Biochemist: The target is the baseplate hub distal subunit from Marfavirus: MNLNVILPIKKITIDGIEISLPKLGLKHHNLMKEVKMPDENLAILLDSIKPGLDAVQSDIVLLQLLAFNGKIKEEVEKDGFTYRLSDVYGCRILTHRLNGQEYKFNAPERFSKFGSADAILDKYFSSVDGRTEKPDFMKLPAFVIKWVDGIVNTVAIPGPNGPIKGIGNIIRLFE

The starting design is a 72-residue minibinder: EYYSIEIDDDGKITITKLDVDLDEVLKEAATSYSRFSLLYDEKDDTLYLVQSHIILSKDGEIKTYNRPFKLN

Here is the predicted structure of the unmutated complex.
Amino acid sequence: MNLNVILPIKKITIDGIEISLPKLGLKHHNLMKEVKMPDENLAILLDSIKPGLDAVQSDIVLLQLLAFNGKIKEEVEKDGFTYRLSDVYGCRILTHRLNGQEYKFNAPERFSKFGSADAILDKYFSSVDGRTEKPDFMKLPAFVIKWVDGIVNTVAIPGPNGPIKGIGNIIRLFE
Amino acid sequence: EYYSIEIDDDGKITITKLDVDLDEVLKEAATSYSRFSLLYDEKDDTLYLVQSHIILSKDGEIKTYNRPFKLN
């Protein structure tokens, strides 16, 4: 006979996918006791909530899960501007133009580990005008290194001085 | 506020508080990103979400600044 307490849930919809957010409780503590790979623990938790989420969806769900569990706020005011967690959006930029050429990159899988900025550009490079030969990114203008921001950051929130990019910066904002 | 978290070969966790202003560090970074991990401390039956800010300086040095959130 199951003696577990039924905990409240919050239903949200992301990209037409219905997700039921739980309160974190004994079930989730027990799930984590069996997992010894910290890098995999978050993926296992999120898959217990909804399998098959991509990187952007996973980060939005993580933010909403933290808010439903009281670890971050849903709304904050800073310098006269009100930020709402519901305004978080997917912010990847994987296509860039330089000198009449179009550079394309692949999206990282969720929770990927990243090395140096030039290693990121090399690893996720897809094509230049459809050609797959990797350029020497170190010979391109220095601002190209900032293309990594569109590769590594999944989500952003609008702000009065432009968007705040990165789930980590958003969490810091909503504490 | 921010911590260095080290796990030795025996699985012992050492947490050291860092005196850092992350906003200032982020201003000087060539790039940065965050990773997240769940860390279960069996001693205290405590689940932590650990936010790791990974900073690549302009001279190529990589530094990690961790912030635990207690989930229970």

Where does it sit?

Structural biologist: Its strands cover a hydrophobic, largely helical target surface that includes Met32, Leu62, Leu66, Ile167 and Ile171, bordered by His29, Asp39, Arg172 and Glu175. All structures and outcomes here are computed predictions, not measurements.

Biochemist: Binder Leu49 rests against target Leu62 and Leu66. Is Leu49 to Asn likely to hurt binding?

Structural biologist: Yes, it likely does, so leucine stays. No reliable pose emerges; a polar amide presumably suits those leucines poorly.

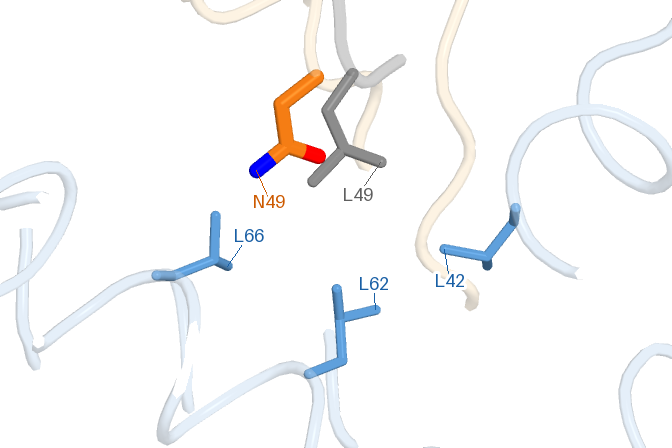
Leu49 to Asn, with the old side chain gray, the new orange, and target Leu42, Leu62 and Leu66 blue. These views use one predicted model apiece and draw its polar contacts as dashes; the discussion ignores those that don't recur across predictions.

Biochemist: Binder Arg35 pairs with target Asp39 and hydrogen-bonds to the Phe111 and Ser112 backbone. What should Arg35 to Lys do?

Structural biologist: It is expected to diminish binding and is set aside. The placement becomes uncertain; this version of the interface may depend on arginine's hydrogen bonds.

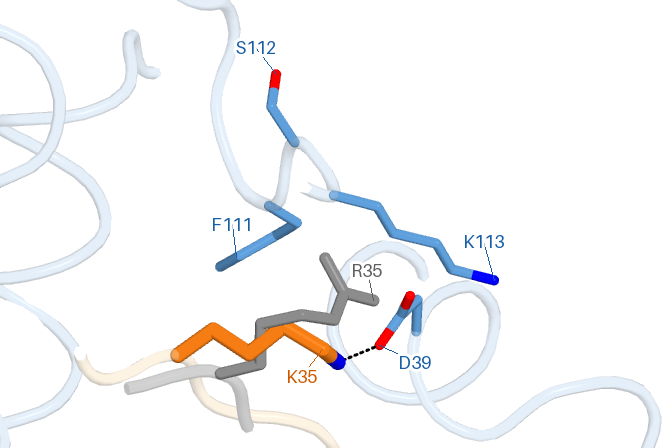
Arg35 to Lys, with target Asp39, Phe111, Ser112 and Lys113.

Biochemist: The binder's terminal Asn72 touches target His29. Is Asn72 to Ser deleterious?

Structural biologist: No, it is predicted to be advantageous and enters the working design. Serine hydrogen-bonds to target His29 and the Leu24 backbone, probably securing the chain's end.

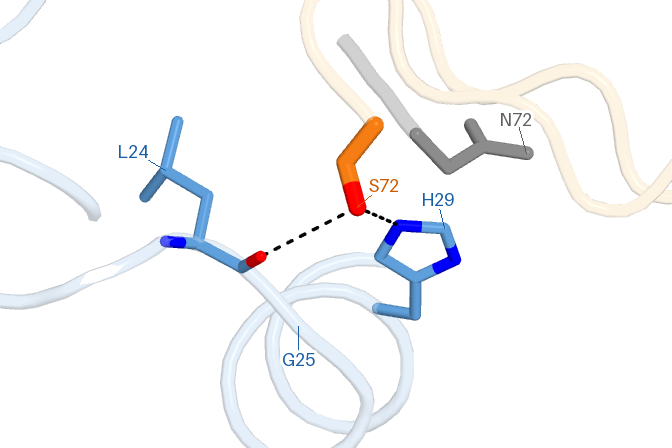
Asn72 to Ser, with target Leu24, Gly25 and His29.

Biochemist: Binder Leu71 leans on target Leu24. Would Leu71 to Lys hurt?

Structural biologist: Yes, predicted binding suffers badly, with no dependable pose. Putting a charge into a hydrophobic contact is the likely cost.

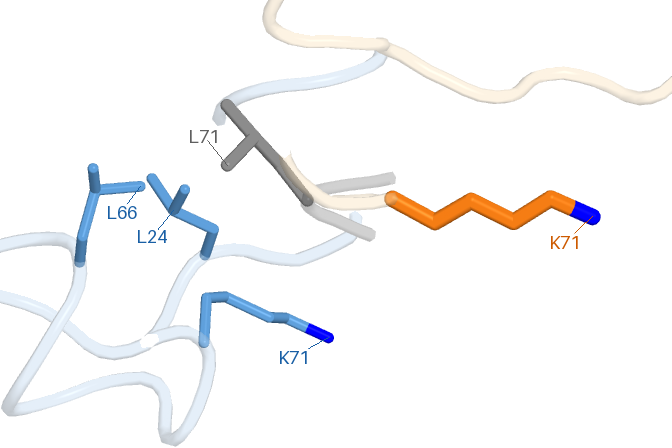
Leu71 to Lys, overlaid on the earlier pose, with target Leu24, Leu66 and Lys71.

Biochemist: And Leu71 to His, at that same contact?

Structural biologist: Binding is expected to fall sharply, again without a clear placement. Both polar replacements fare poorly, suggesting a need for nonpolar packing. Leucine stays.

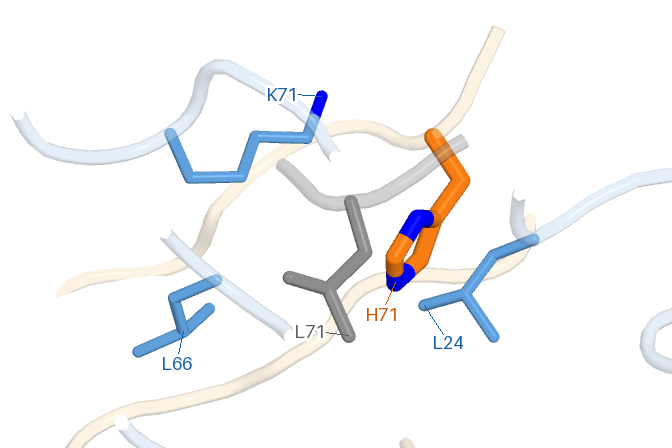
Leu71 to His, with target Leu24, Leu66 and Lys71.

Biochemist: Binder Lys70 only grazes target Lys71. Is Lys70 to Asp deleterious?

Structural biologist: Yes, in the prediction, so it is dropped. The pose is unresolved, and so faint a contact doesn't explain the loss.

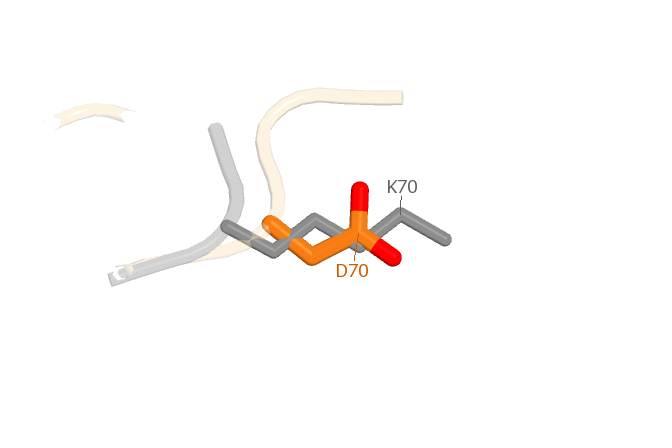
Lys70 to Asp, with no target residue close enough to draw.

Biochemist: Binder Gln51 hydrogen-bonds to the backbone of target Gly168. Is Gln51 to Leu likely to hurt?

Structural biologist: No, it is predicted to help greatly and joins the working design. Leucine nestles against target Ile167, Gly168 and Ile171. Covering this hydrophobic patch apparently outweighs a hydrogen bond that water could also supply.

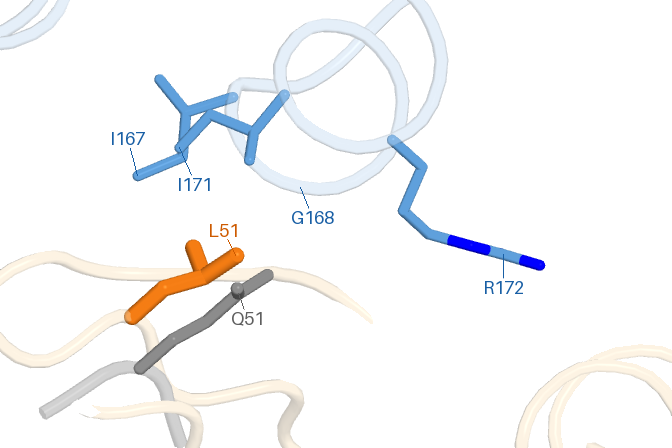
Gln51 to Leu, with target Ile167, Gly168, Ile171 and Arg172.

Biochemist: Binder Thr46 brushes target His29. What is expected from Thr46 to Ser?

Structural biologist: Essentially no change in predicted binding, so threonine stays. The contact remains marginal, suggesting the methyl group contributes little.

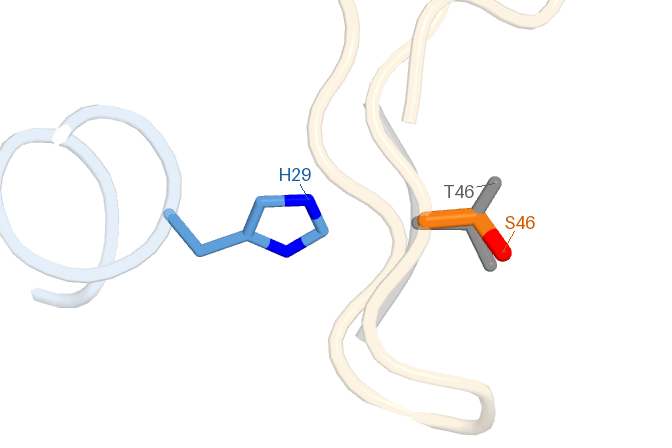
Thr46 to Ser, with target His29.

Biochemist: Binder Arg67 forms a salt bridge with target Glu175. Is Arg67 to Met deleterious?

Structural biologist: Yes, as modelled, and it isn't kept. Methionine still touches the glutamate but cannot pair with its charge, which probably explains the loss.

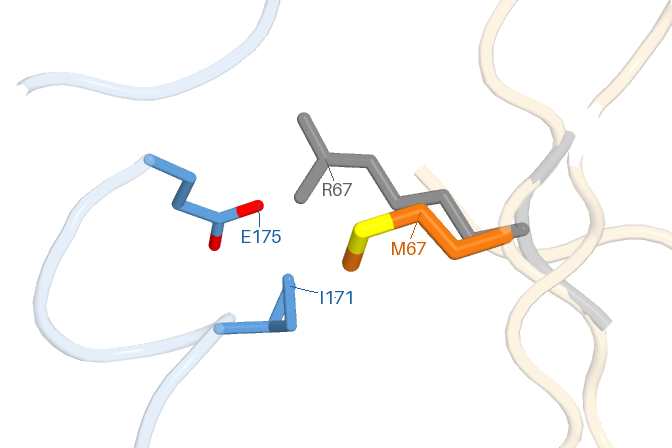
Arg67 to Met, with target Ile171 and Glu175.

Biochemist: Binder Phe36 sits among target Leu62, Leu63, Leu66, Ile167 and Ile171. Would Phe36 to Leu hurt?

Structural biologist: Yes, it likely weakens binding. Leucine no longer reaches target Leu63 or Leu66 and seems to underfill the pocket, so the ring stays.

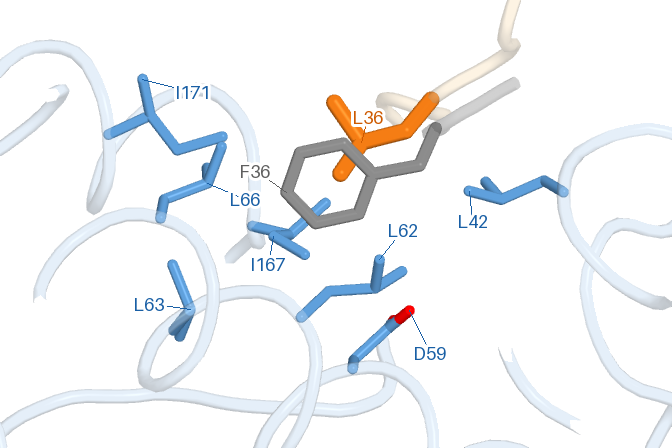
Phe36 to Leu, with target Leu62, Leu63, Leu66, Ile167 and Ile171.

Biochemist: Binder Leu38 contacts target Met32, Asn41, Leu42 and Leu45, while binder Glu42 skims target Lys33 and Val35. What about Leu38 to Phe with Glu42 to Asp?

Structural biologist: No appreciable effect is expected, and neither is adopted. Phenylalanine keeps the backbone hydrogen bonds to target Pro38 and Asn41 and also reaches target Leu24; the aspartate makes no lasting contact. There appears to be room for the ring.

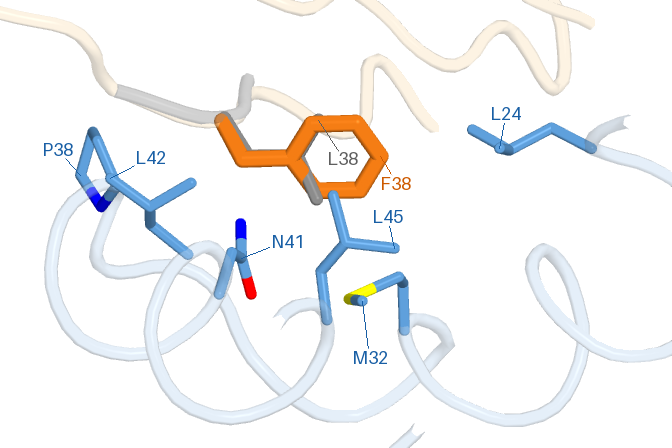
Leu38 to Phe, with target Leu24, Met32, Pro38, Asn41, Leu42 and Leu45.

Biochemist: The backbone of binder Lys70 now hydrogen-bonds to target Lys71. Is Lys70 to Glu deleterious?

Structural biologist: No, it is predicted to be neutral, and lysine stays. The backbone bond survives, so negative charge alone seems unlikely to explain the aspartate trial.

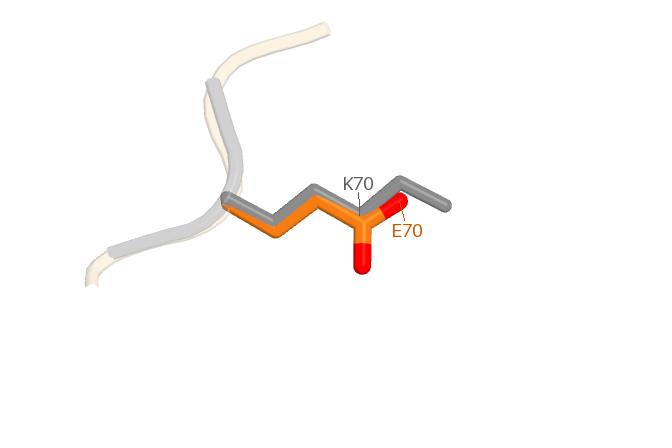
Lys70 to Glu, with no target residue close enough to draw.

Biochemist: Back at the contact with target Leu62 and Leu66, would Leu49 to Phe hurt?

Structural biologist: Yes, the predicted loss is large, so leucine remains. The ring reaches target Leu42, but binder Ile7, Ser34 and Arg35 lose contacts. Its bulk may shift the surrounding interface.

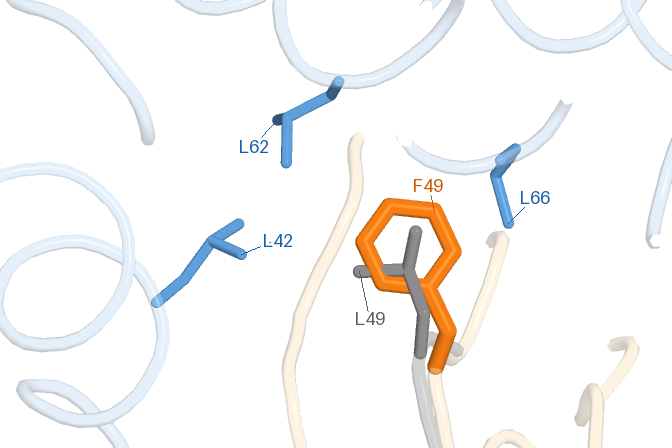
Leu49 to Phe, with target Leu42, Leu62 and Leu66.

Biochemist: Binder Ile7 touches target Pro38, and binder Phe36 fills its hydrophobic pocket. What should Ile7 to Val with Phe36 to Val do?

Structural biologist: The pair is expected to diminish binding and is dropped. Val7 loses steady contact, while Val36 gains target Leu42 but gives up Leu63, Leu66 and Ile171. Either shortening could contribute.

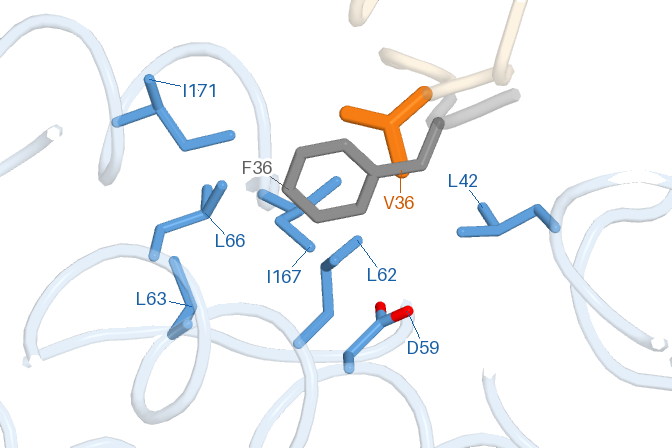
Phe36 to Val, with target Leu42, Leu62, Leu63, Leu66, Ile167 and Ile171.

Biochemist: Binder Tyr40 lies against target Met32. Is Tyr40 to Asp deleterious?

Structural biologist: Yes, computed binding weakens, so tyrosine stays. Aspartate scarcely reaches target Met32, Lys33 or Asn41, and is probably too short and polar to replace the ring.

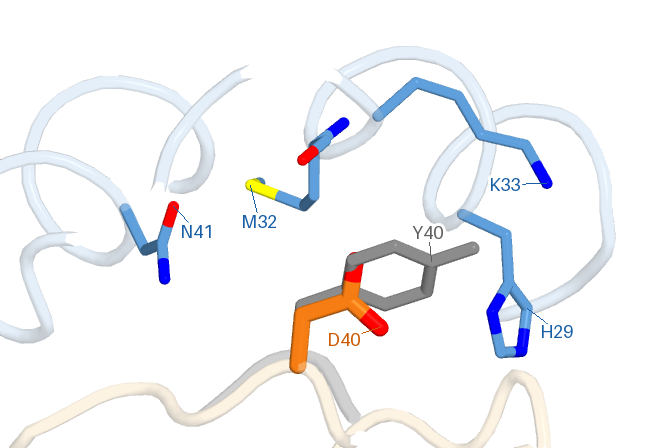
Tyr40 to Asp, with target His29, Met32, Lys33 and Asn41.

Biochemist: Binder Leu47 meets target His28, His29 and Met32. Is Leu47 to Tyr likely to hurt?

Structural biologist: Yes, it is predicted to, and isn't kept. Tyrosine hydrogen-bonds to the backbone of target Met32 and Lys33 but leaves His28, and binder Ser34, Arg35 and Phe36 lose contacts. The larger side chain may disturb the overall fit.

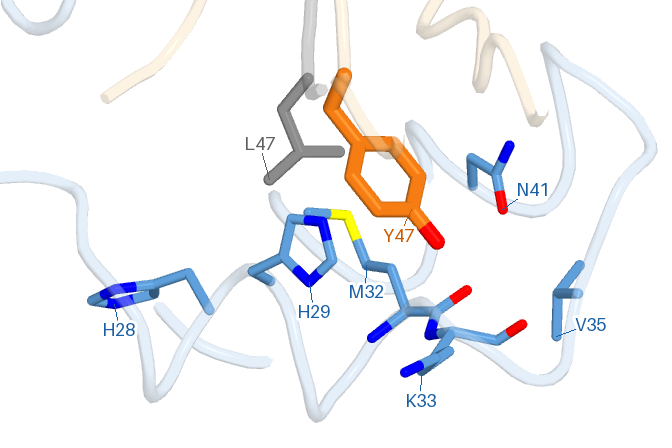
Leu47 to Tyr, with target His28, His29, Met32 and Lys33.

Biochemist: Binder Arg35 now hydrogen-bonds to target Ser112 and Val152, and binder Arg67 still pairs with target Glu175. What is expected from Arg35 to Lys with Arg67 to Lys?

Structural biologist: They are expected to enhance binding, and both enter the working design. Lys35 forms a salt bridge with target Asp39 and touches Phe111; Lys67 keeps its bridge and also lies against the glutamate. Neither earns the credit alone. Lys35 fared worse by itself earlier, so its partner or the intervening mutations may make the difference.

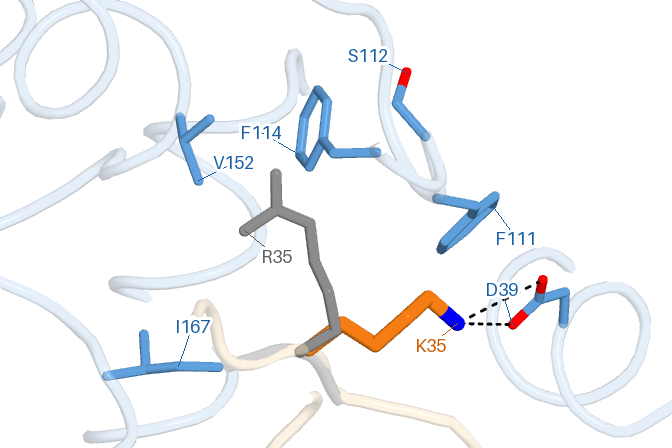
Arg35 to Lys, with target Asp39, Phe111, Ser112 and Val152.

Biochemist: Binder Tyr33 contacts target Lys113, Phe114 and Val152, hydrogen-bonding to the Phe114 backbone, and binder Leu56 touches target Ser116. Is Tyr33 to Val with Leu56 to Tyr deleterious?

Structural biologist: No, the pair is predicted to be about neutral and isn't adopted. Val33 meets target Val148, Val152 and Asn153. Tyr56 touches target Ser116 and Ala117 and hydrogen-bonds to the Gly115 backbone. Binder Lys35 loses its salt bridge, so gains and losses may cancel.

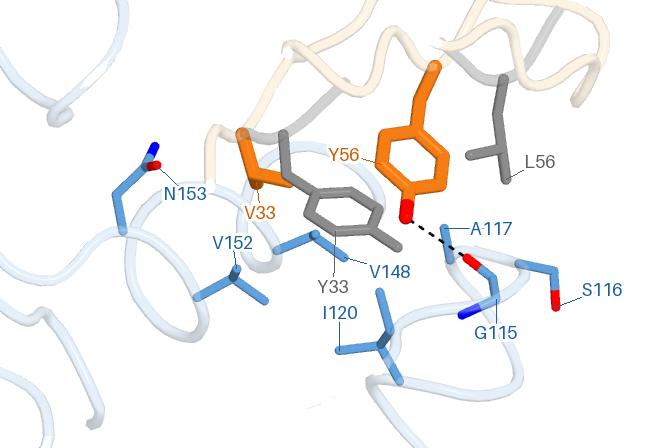
Tyr33 to Val and Leu56 to Tyr, with target Gly115, Ser116, Ala117, Val148, Val152 and Asn153.

Biochemist: Which design comes out best?

Structural biologist: The one carrying Asn72 to Ser, Gln51 to Leu, Arg35 to Lys and Arg67 to Lys. It has a confidently modelled interface and is predicted to bind far better than the start: EYYSIEIDDDGKITITKLDVDLDEVLKEAATSYSKFSLLYDEKDDTLYLVLSHIILSKDGEIKTYNKPFKLS

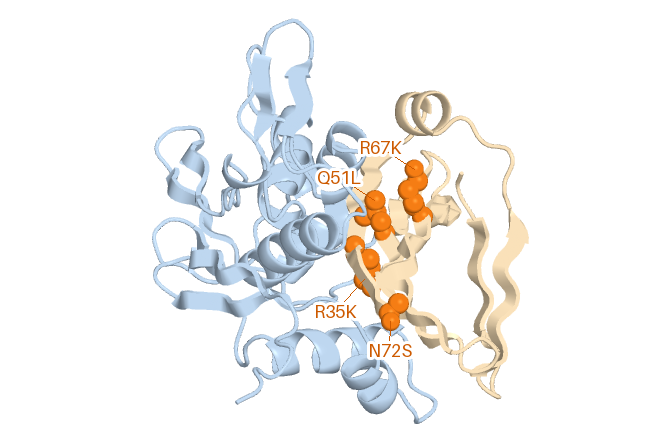
The final complex, with the target pale blue, the binder pale orange and the changed side chains as orange spheres.

Biochemist: What does this target want from a binder?

Structural biologist: The predictions favor a closely fitted hydrophobic core: binder Phe36, Leu49 and Leu51 over the patch formed by target Leu62, Leu66, Ile167 and Ile171. Binder Leu38, Tyr40 and Leu47 surround target Met32, and binder Leu71 covers target Leu24.

Around that core, they favor positive charges at binder positions 35 and 67, facing target Asp39 and Glu175, and a small hydrogen-bonding residue at 72, beside target His29. They argue against polar replacements at binder positions 49 and 71, aromatic bulk at 47 and 49, a smaller residue at 36, aspartate at 40 or 70, and losing the charge at 67.